# Designing an antibody Fv against a RES family NAD+ phosphorylase

The target, a RES family NAD+ phosphorylase from Spirosomataceae, whose residues carry no prefix: MLLYRIADNRFAGDLSGTGGLFVSGRWHRQGTRIVYLASSVPLAMLEVLVHTPRRPEGRSLVTVELPDSASVLTVNPDALPKNWRSFPYIDELADMTEQWIAEGKTWLFKIPSAPCPTEFNYLLNPLHQEHSTLRIVSIDPYSFDERLK

The starting Fv, with heavy (H:) and light (L:) chains each numbered sequentially: VH: DVQLQESGPSLVKPSQTLSLTCSVTGDSITSGSWSWIRKFPGNRLEYMGYVAKFGLYNYNPSLKSRISITRDTSKNQYYLDLNSVTTEDTATYYCANSTELYWGQGTLVTVSA VL: DIVLTQSPATLSVTPGNSVSLSCRASQSVKKDLHWYQQKSHESPRLLIKYASESVSGIPSRFSGSGSGTDFTLSINSVETEDFGMYFCQQSYGSIETFGGGTKLEIK

Predicted starting complex, target first:
Amino acid sequence: MLLYRIADNRFAGDLSGTGGLFVSGRWHRQGTRIVYLASSVPLAMLEVLVHTPRRPEGRSLVTVELPDSASVLTVNPDALPKNWRSFPYIDELADMTEQWIAEGKTWLFKIPSAPCPTEFNYLLNPLHQEHSTLRIVSIDPYSFDERLK
Amino acid sequence: DVQLQESGPSLVKPSQTLSLTCSVTGDSITSGSWSWIRKFPGNRLEYMGYVAKFGLYNYNPSLKSRISITRDTSKNQYYLDLNSVTTEDTATYYCANSTELYWGQGTLVTVSA
Amino acid sequence: DIVLTQSPATLSVTPGNSVSLSCRASQSVKKDLHWYQQKSHESPRLLIKYASESVSGIPSRFSGSGSGTDFTLSINSVETEDFGMYFCQQSYGSIETFGGGTKLEIK
């Protein structure tokens, strides 16, 4: 299956999850080595746009391929607290991610997108043995349509 | 003393959805991993998937588009839905706790026209 | 998938003798391997968990050993109630798998 990320040109090929060591997110606490990927290019665009005050520049579209047999633990959106999309982030989402990492049984954690909750993003545990099966298909320069900002 | 009890139809027609319930007594399903396992007529066992804490779930990739495992913590029950069944889905279905390794008694489901 | 291969498929034994059943994994499962007995029309009965850990209510004549890819269930002084199917299960992988079983029968 194909997954996507729009990232800064300088770090586009880095799928080690090092950023999670220094910055927290909706689904992880600071100190967590983790990789976020989107299920589609439009979703990857949306995830970038909601976190930037201006039209993003200097970005690359990273396309990765995973085996169809990739192991996955899935969040049921109907089981989430009603306020899971709020800011500030609720602790329960990071608790779920820590449970997934502590069990260490799956490479992927399939989560709903906060800006588009009918769509899914994937968290990758870069320390999981399956991470070596990840293949970068392409890294292409990416520019956003001027009407998006 | 923990008991797991499967319930549901024993006969399902091809192309329909097989739906089973596991009722759990003596333990809470709010934690742990709660799975479905089936045994085919040749004694081959297949792990179908589970639902766990926070409602997290994982399915056997061989079933991924057809299977749903859900829970209702207020009833202390969890469920199997298997869509678009064929005669090859004829098996004894067990609910099981994957954390404590407990099994239910099993229920035979036959898929036949 | 992690494939578990059990051998032999059938084991004939005179009561009072001891036997060993083998389970081999296609890749390491560390110690996350469990042994079950299943008699006709019954649910599986857990005998040994995590390769070698005893289970309450199971006779001491059952013991397990191994780690990684090679595992053994030993039954010292087989009794008539021990005849039936034995299978291994791994819980290391994201999807658990089962061995094909060993039938223990009277010789």

Every structure and binding change here is a computed prediction, not a measurement.

## H:L56Y

H:Leu56, in CDR-H2, rests against the target's Leu73, Val75 and Phe109. Is tyrosine here favourable or unfavourable for binding?

Strongly unfavourable, by prediction, so the starting Fv remains the working design. The variant cannot be placed reliably on the target. A larger ring with a polar hydroxyl probably fits this hydrophobic patch poorly.

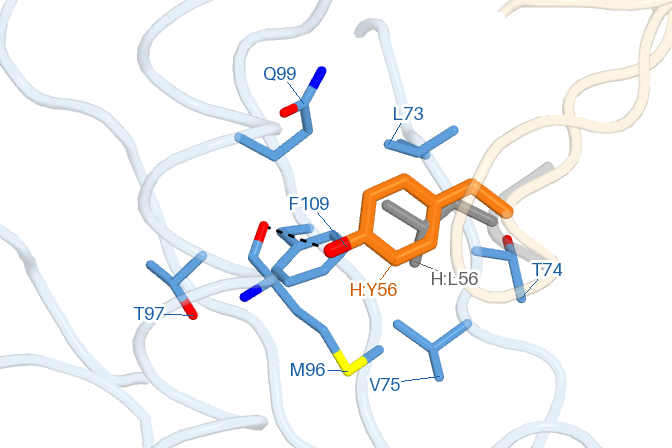
H:L56Y beside Leu73, Val75 and Phe109, with the old side chain gray, the new one orange and target residues blue. Throughout, dashed lines are the polar contacts of just the one model drawn; the text counts only contacts that most of the models share.

## H:S33M

H:Ser33, in CDR-H1, makes no consistent contact. Does methionine give better affinity than the working design has?

Yes, predicted affinity improves, and the substitution is kept. H:Met33 grazes the target's Lys105, and L:Tyr92 gains a hydrogen bond to Gln129. The longer side chain may reach surface that serine cannot, though so light a touch hardly explains the gain.

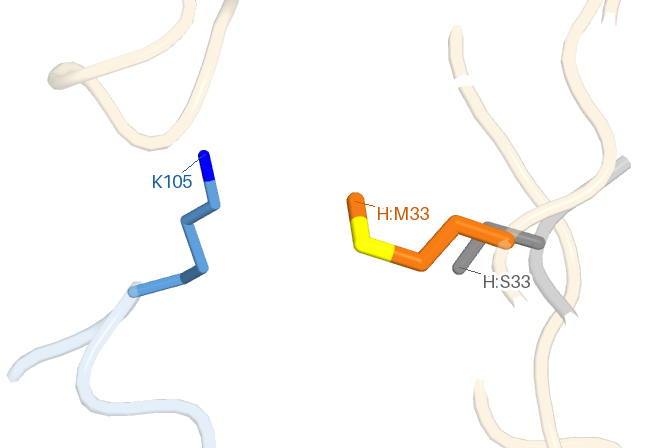
H:S33M with the target's Lys105.

## H:M33E, H:Y50M, H:F54R and H:N58V

H:Met33 grazes Lys105, H:Tyr50 leans on Leu73, and H:Asn58 brushes Val72, Leu73 and Thr106. H:Phe54 lies along a target helix, against Glu92, Asp95, Met96 and Gln99. If only improvements are worth keeping, does this design qualify?

It doesn't; predicted binding falls sharply. H:Arg54 forms a salt bridge with Glu92 but covers less of the helix. H:Val58 meets Leu73 and H:Leu56 reaches Met96, while H:Met50 only skims Leu73 and the Gln129 bond disappears. H:Glu33 sits near Glu103, so repulsion and lost aromatic packing may together outweigh the salt bridge.

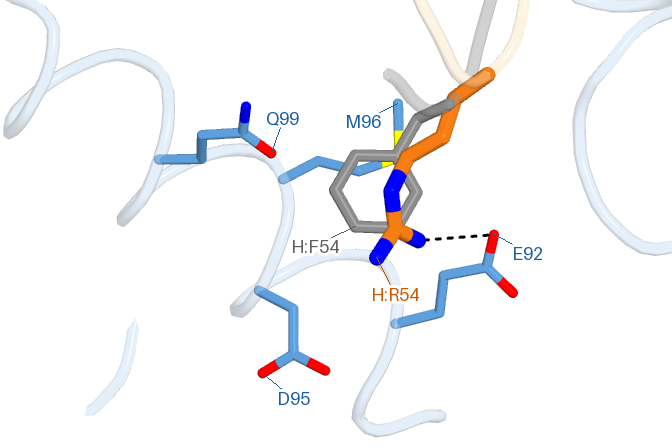
H:F54R with Glu92, Asp95, Met96 and Gln99.

## H:Y50F, H:Y57W, H:N58S and L:S91L

H:Tyr50 and H:Asn58 adjoin Leu73. H:Tyr57 pairs its backbone with Thr74 and rests on Thr74 and Asn76, while L:Ser91 makes a backbone hydrogen bond to Lys105. Could these substitutions cost the binder some grip?

Yes, the modelled grip loosens greatly, and none is kept. With no dependable complex to inspect, we cannot say which substitution does the damage.

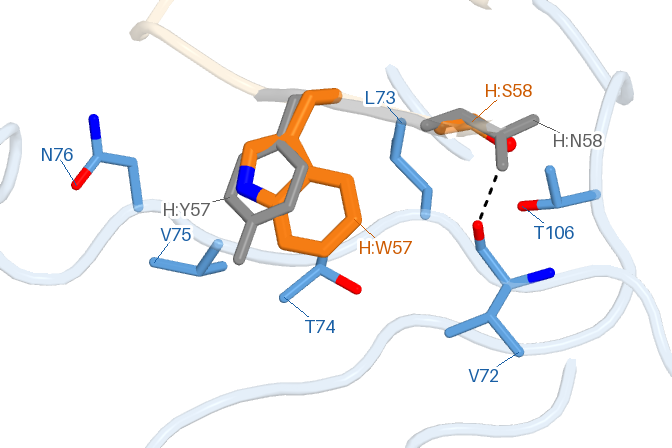
H:Y57W and H:N58S with Val72 through Asn76 and Thr106.

## H:F54N, H:Y57S, H:N58T and L:S91G

Here small polar residues replace the rings lying on the helix and on Thr74. The light contact near Val72 and the serine bonded to Lys105 change too. Is this neutral for binding?

No, it is predicted to be very detrimental, and the working design stands. No convincing binding arrangement emerges. Losing both aromatic surfaces is a plausible cause, but neither loss is isolated.

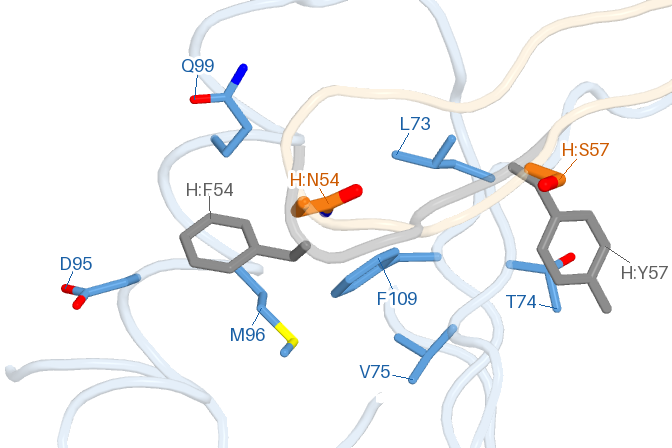
H:F54N and H:Y57S, laid onto the earlier design's pose, near Thr74, Asp95, Met96 and Gln99.

## H:N58Y

H:Asn58 lightly touches Val72, Leu73 and Thr106. Does tyrosine reduce affinity?

Yes, it reduces predicted affinity and is set aside. The ring settles on Thr106 and L:Glu96 gains a salt bridge with Lys105, but L:Tyr92 loses its bond to Gln129. Accommodating the ring may cost more elsewhere than it earns locally.

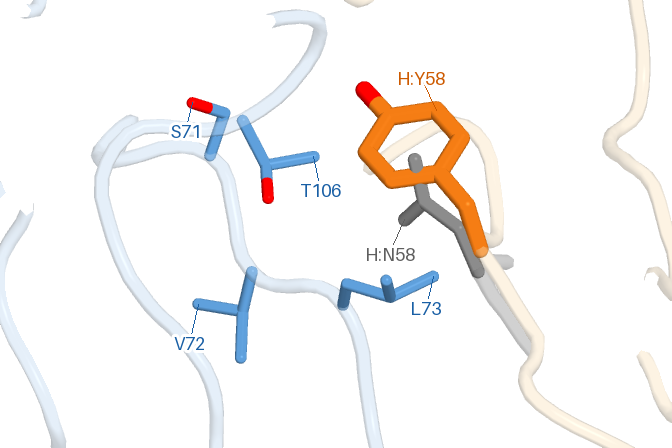
H:N58Y with Ser71, Val72, Leu73 and Thr106.

## L:S94A

L:Ser94, in CDR-L3, skims Ser71, Lys105 and Thr106. Is removing its hydroxyl favourable or unfavourable?

Neither; the prediction looks neutral, so serine stays. Alanine sits against Thr106, H:Asn58 hydrogen-bonds to the Val72 backbone, and L:Glu96 pairs with Lys105. The Gln129 bond is lost, so gains and losses may cancel.

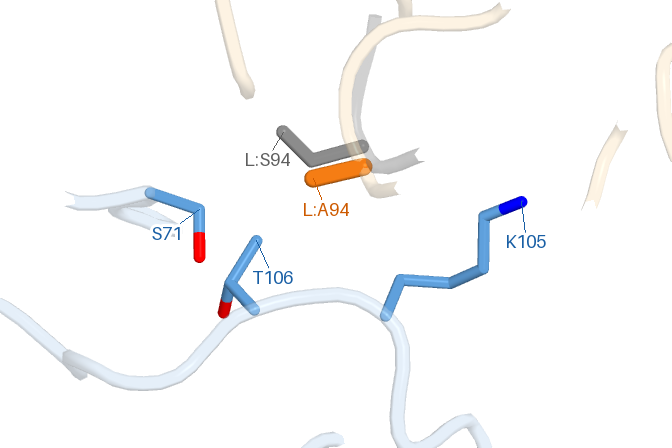
L:S94A with Ser71, Lys105 and Thr106.

## H:F54W, L:V29I, L:Y92K and L:E96D

H:Phe54 covers the helix and L:Tyr92 bonds to Gln129, while L:Val29 and L:Glu96 have no lasting contacts. Does this design offer better affinity?

Yes, computed affinity is better, and it becomes the working design. H:Trp54 retains the helix packing and adds a hydrogen bond to Glu92. L:Lys92 gives up Gln129 and, like L:Asp96, just brushes Lys105; L:Ile29 stays out of contact. Tryptophan's broad ring and NH donor could explain the gain, but its effect cannot be separated from the others.

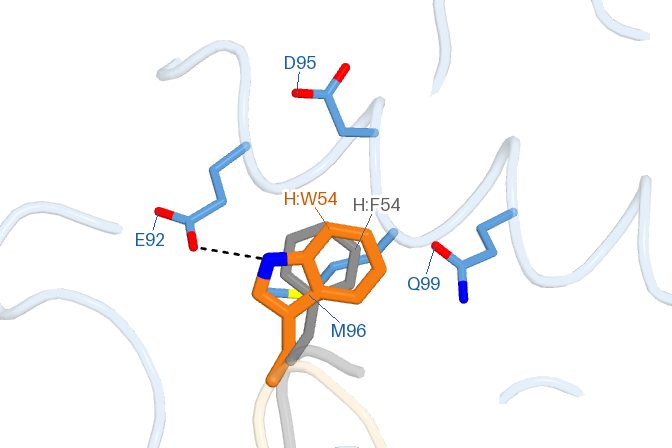
H:F54W with Glu92, Asp95, Met96 and Gln99.

## H:Y50F, H:G55Y, H:Y57R and L:S94V

H:Tyr50 and H:Tyr57 hold the target strand at Leu73 and Thr74. H:Gly55 grazes Thr74 and Asn76, and L:Ser94 grazes Ser71, Val72, Lys105 and Thr106. Does this design earn a place as an improvement?

It doesn't; predicted binding drops steeply. The binder shifts, with H:Tyr55 against Leu73, Trp100 and Phe109 and hydrogen-bonded to Glu103. H:Phe50 keeps Leu73 and L:Val94 touches only lightly, while H:Arg57 disengages. New backbone bonds form to Thr74 and Asn76, but H:Leu56 leaves Leu73 and Val75, and H:Trp54 loses its Glu92 bond. The new tyrosine may displace leucine from its patch.

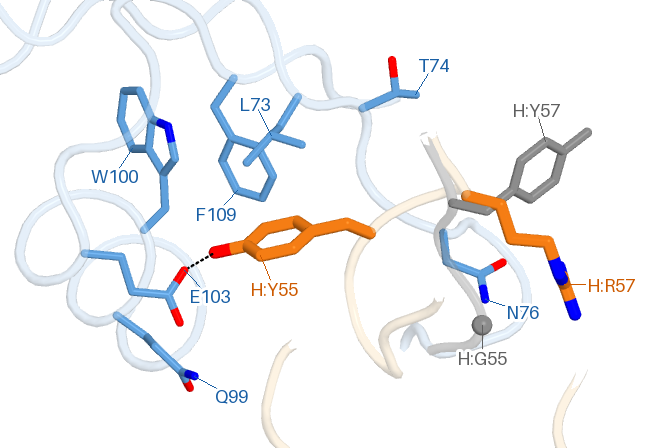
H:G55Y and H:Y57R near Leu73, Thr74, Trp100 and Glu103, with the old binder laid onto the new pose.

## H:W54N, H:N58D, L:S91Q and L:S94Y

H:Trp54 lies on the helix, L:Ser91 bonds to Lys105, and both H:Asn58 and L:Ser94 skim Val72 and Thr106. Could replacing them weaken the hold?

Yes, the predicted hold is far weaker, and the design is dropped. Its placement is too uncertain to read contacts from. Both designs with H:Asn54 fare badly, suggesting that the helix prefers a ring, although each carries other substitutions.

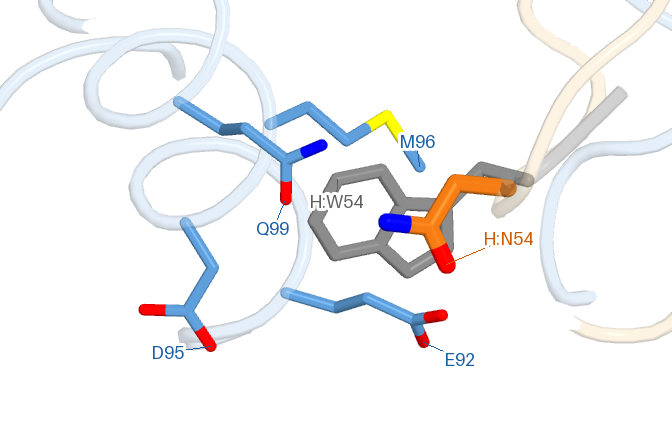
H:W54N, laid onto the earlier design's pose, with Glu92, Asp95, Met96 and Gln99.

## H:L56Y, H:Y57A, H:N58E and L:G93M

H:Leu56 occupies the hydrophobic patch, H:Tyr57 and H:Asn58 follow the strand, and L:Gly93 makes a backbone hydrogen bond to Lys105. Is changing them together neutral?

No, the computed effect is severely detrimental, and nothing carries forward. No reliable complex results. H:L56Y did the same alone, so it may be sufficient here.

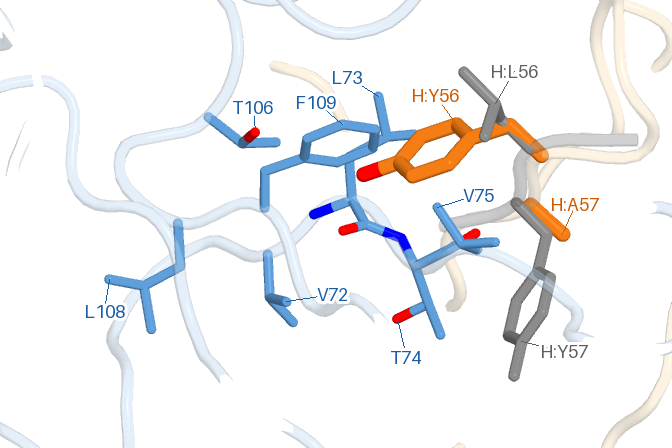
H:L56Y and H:Y57A, laid onto the earlier design's pose, with Leu73, Thr74, Val75 and Phe109.

## H:L56F

H:Leu56 still sits on Leu73, Val75 and Phe109. Does a ring without the hydroxyl reduce affinity?

Yes, predicted affinity falls, so leucine stays. Phenylalanine keeps those partners and adds Asn76 and Met96, but H:Trp54 loses its contacts with Glu92 and Asp95, including the hydrogen bond. The extra bulk seems to push its neighbour partly off the helix.

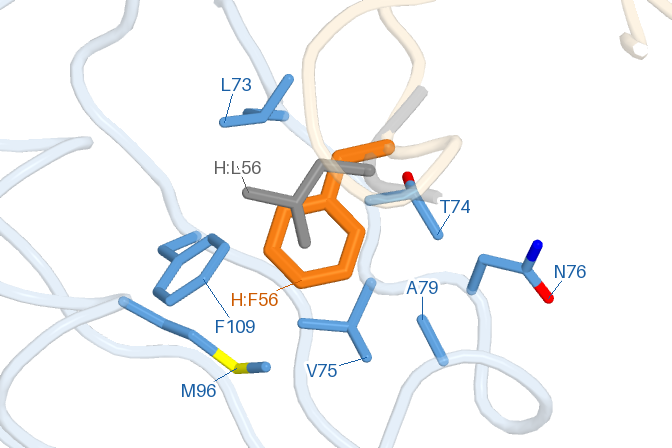
H:L56F with Leu73, Val75, Asn76, Met96 and Phe109.

## H:N58Y with H:Trp54 in place

H:Asn58 still brushes Val72, Leu73 and Thr106, but the working design has changed since tyrosine was tried here. Is it now favourable or unfavourable?

Unfavourable again in the prediction, and it is not adopted. The ring lies against Ser71, Val72 and Thr106, and these contacts do not explain the decline.

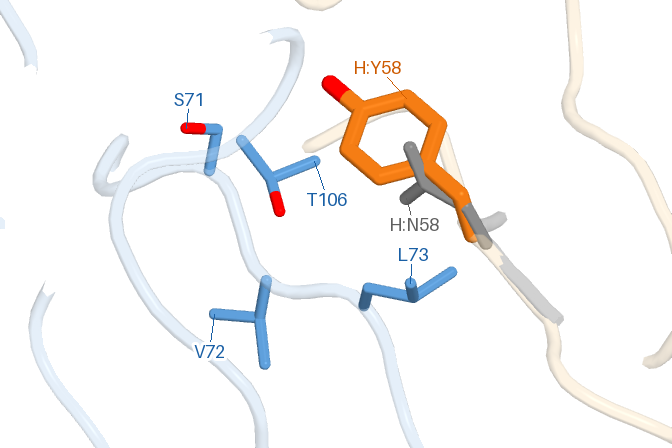
H:N58Y with Ser71, Val72, Leu73 and Thr106.

## H:G32E, H:N58Y, L:S94A and L:I95P

H:Gly32 and L:Ile95 make no regular contact, while H:Asn58 and L:Ser94 skim the surface around Val72 and Thr106. Does this combination beat the working design's affinity?

Yes, predicted affinity rises, and all four are kept. H:Tyr58 rests on Ser71 and Thr106, and framework residue H:Pro61 meets Ser69. L:Ala94 pairs its backbone with that of Lys105 as L:Gly93 loses its bond there. H:Glu32 and L:Pro95 have no steady partners, though proline may reshape CDR-L3. Since H:N58Y alone was harmful and L:S94A neutral, the gain seems to depend on the other substitutions or on the combination.

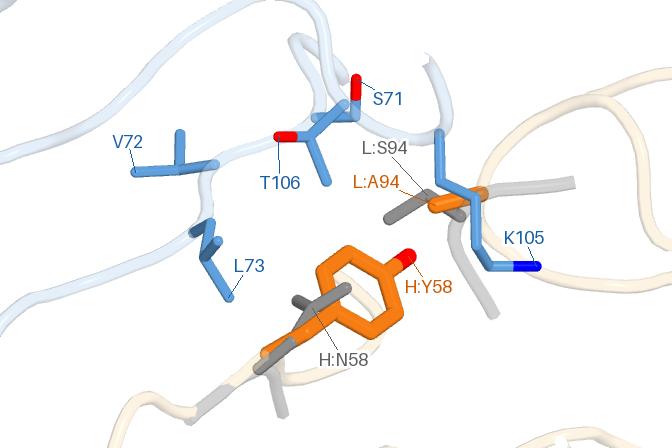
L:S94A and H:N58Y with Ser71, Val72, Leu73, Lys105 and Thr106.

## What does this target want from a binder?

That last design is the best overall, with a confidently modelled interface and far better predicted binding than the start. It carries H:G32E, H:S33M, H:F54W, H:N58Y, L:V29I, L:Y92K, L:S94A, L:I95P and L:E96D.

Its sequence: VH: DVQLQESGPSLVKPSQTLSLTCSVTGDSITSEMWSWIRKFPGNRLEYMGYVAKWGLYYYNPSLKSRISITRDTSKNQYYLDLNSVTTEDTATYYCANSTELYWGQGTLVTVSA VL: DIVLTQSPATLSVTPGNSVSLSCRASQSIKKDLHWYQQKSHESPRLLIKYASESVSGIPSRFSGSGSGTDFTLSINSVETEDFGMYFCQQSKGAPDTFGGGTKLEIK

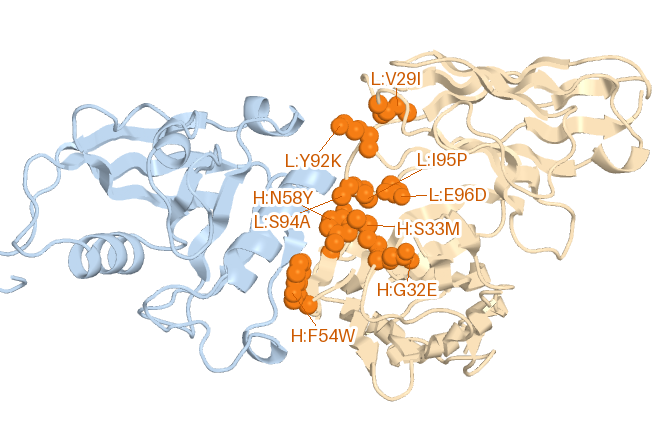
The final complex, with the target pale blue, the binder pale orange and side chains that differ from the start as orange spheres.

The predictions favour an interface carried by CDR-H2. H:Trp54 supplies a broad ring for the helix and a donor for Glu92, while compact, hydrophobic H:Leu56 fits Leu73, Val75 and Phe109. Aromatic H:Tyr50 and H:Tyr57 cover the strand, with a backbone bond to Thr74.

Lys105 is the other anchor. The favoured design surrounds it with backbone bonds from L:Ser91 and L:Ala94, both small residues, a salt bridge from L:Asp96, and uncharged H:Met33, which also rests on Glu103.

The predictions argue against rings in place of H:Leu56 and against H:N58Y alone. Less certainly, because the evidence comes from grouped substitutions, they discourage an acid near Glu103, bulk in place of H:Gly55, and giving up the rings of H:Trp54 or H:Tyr57.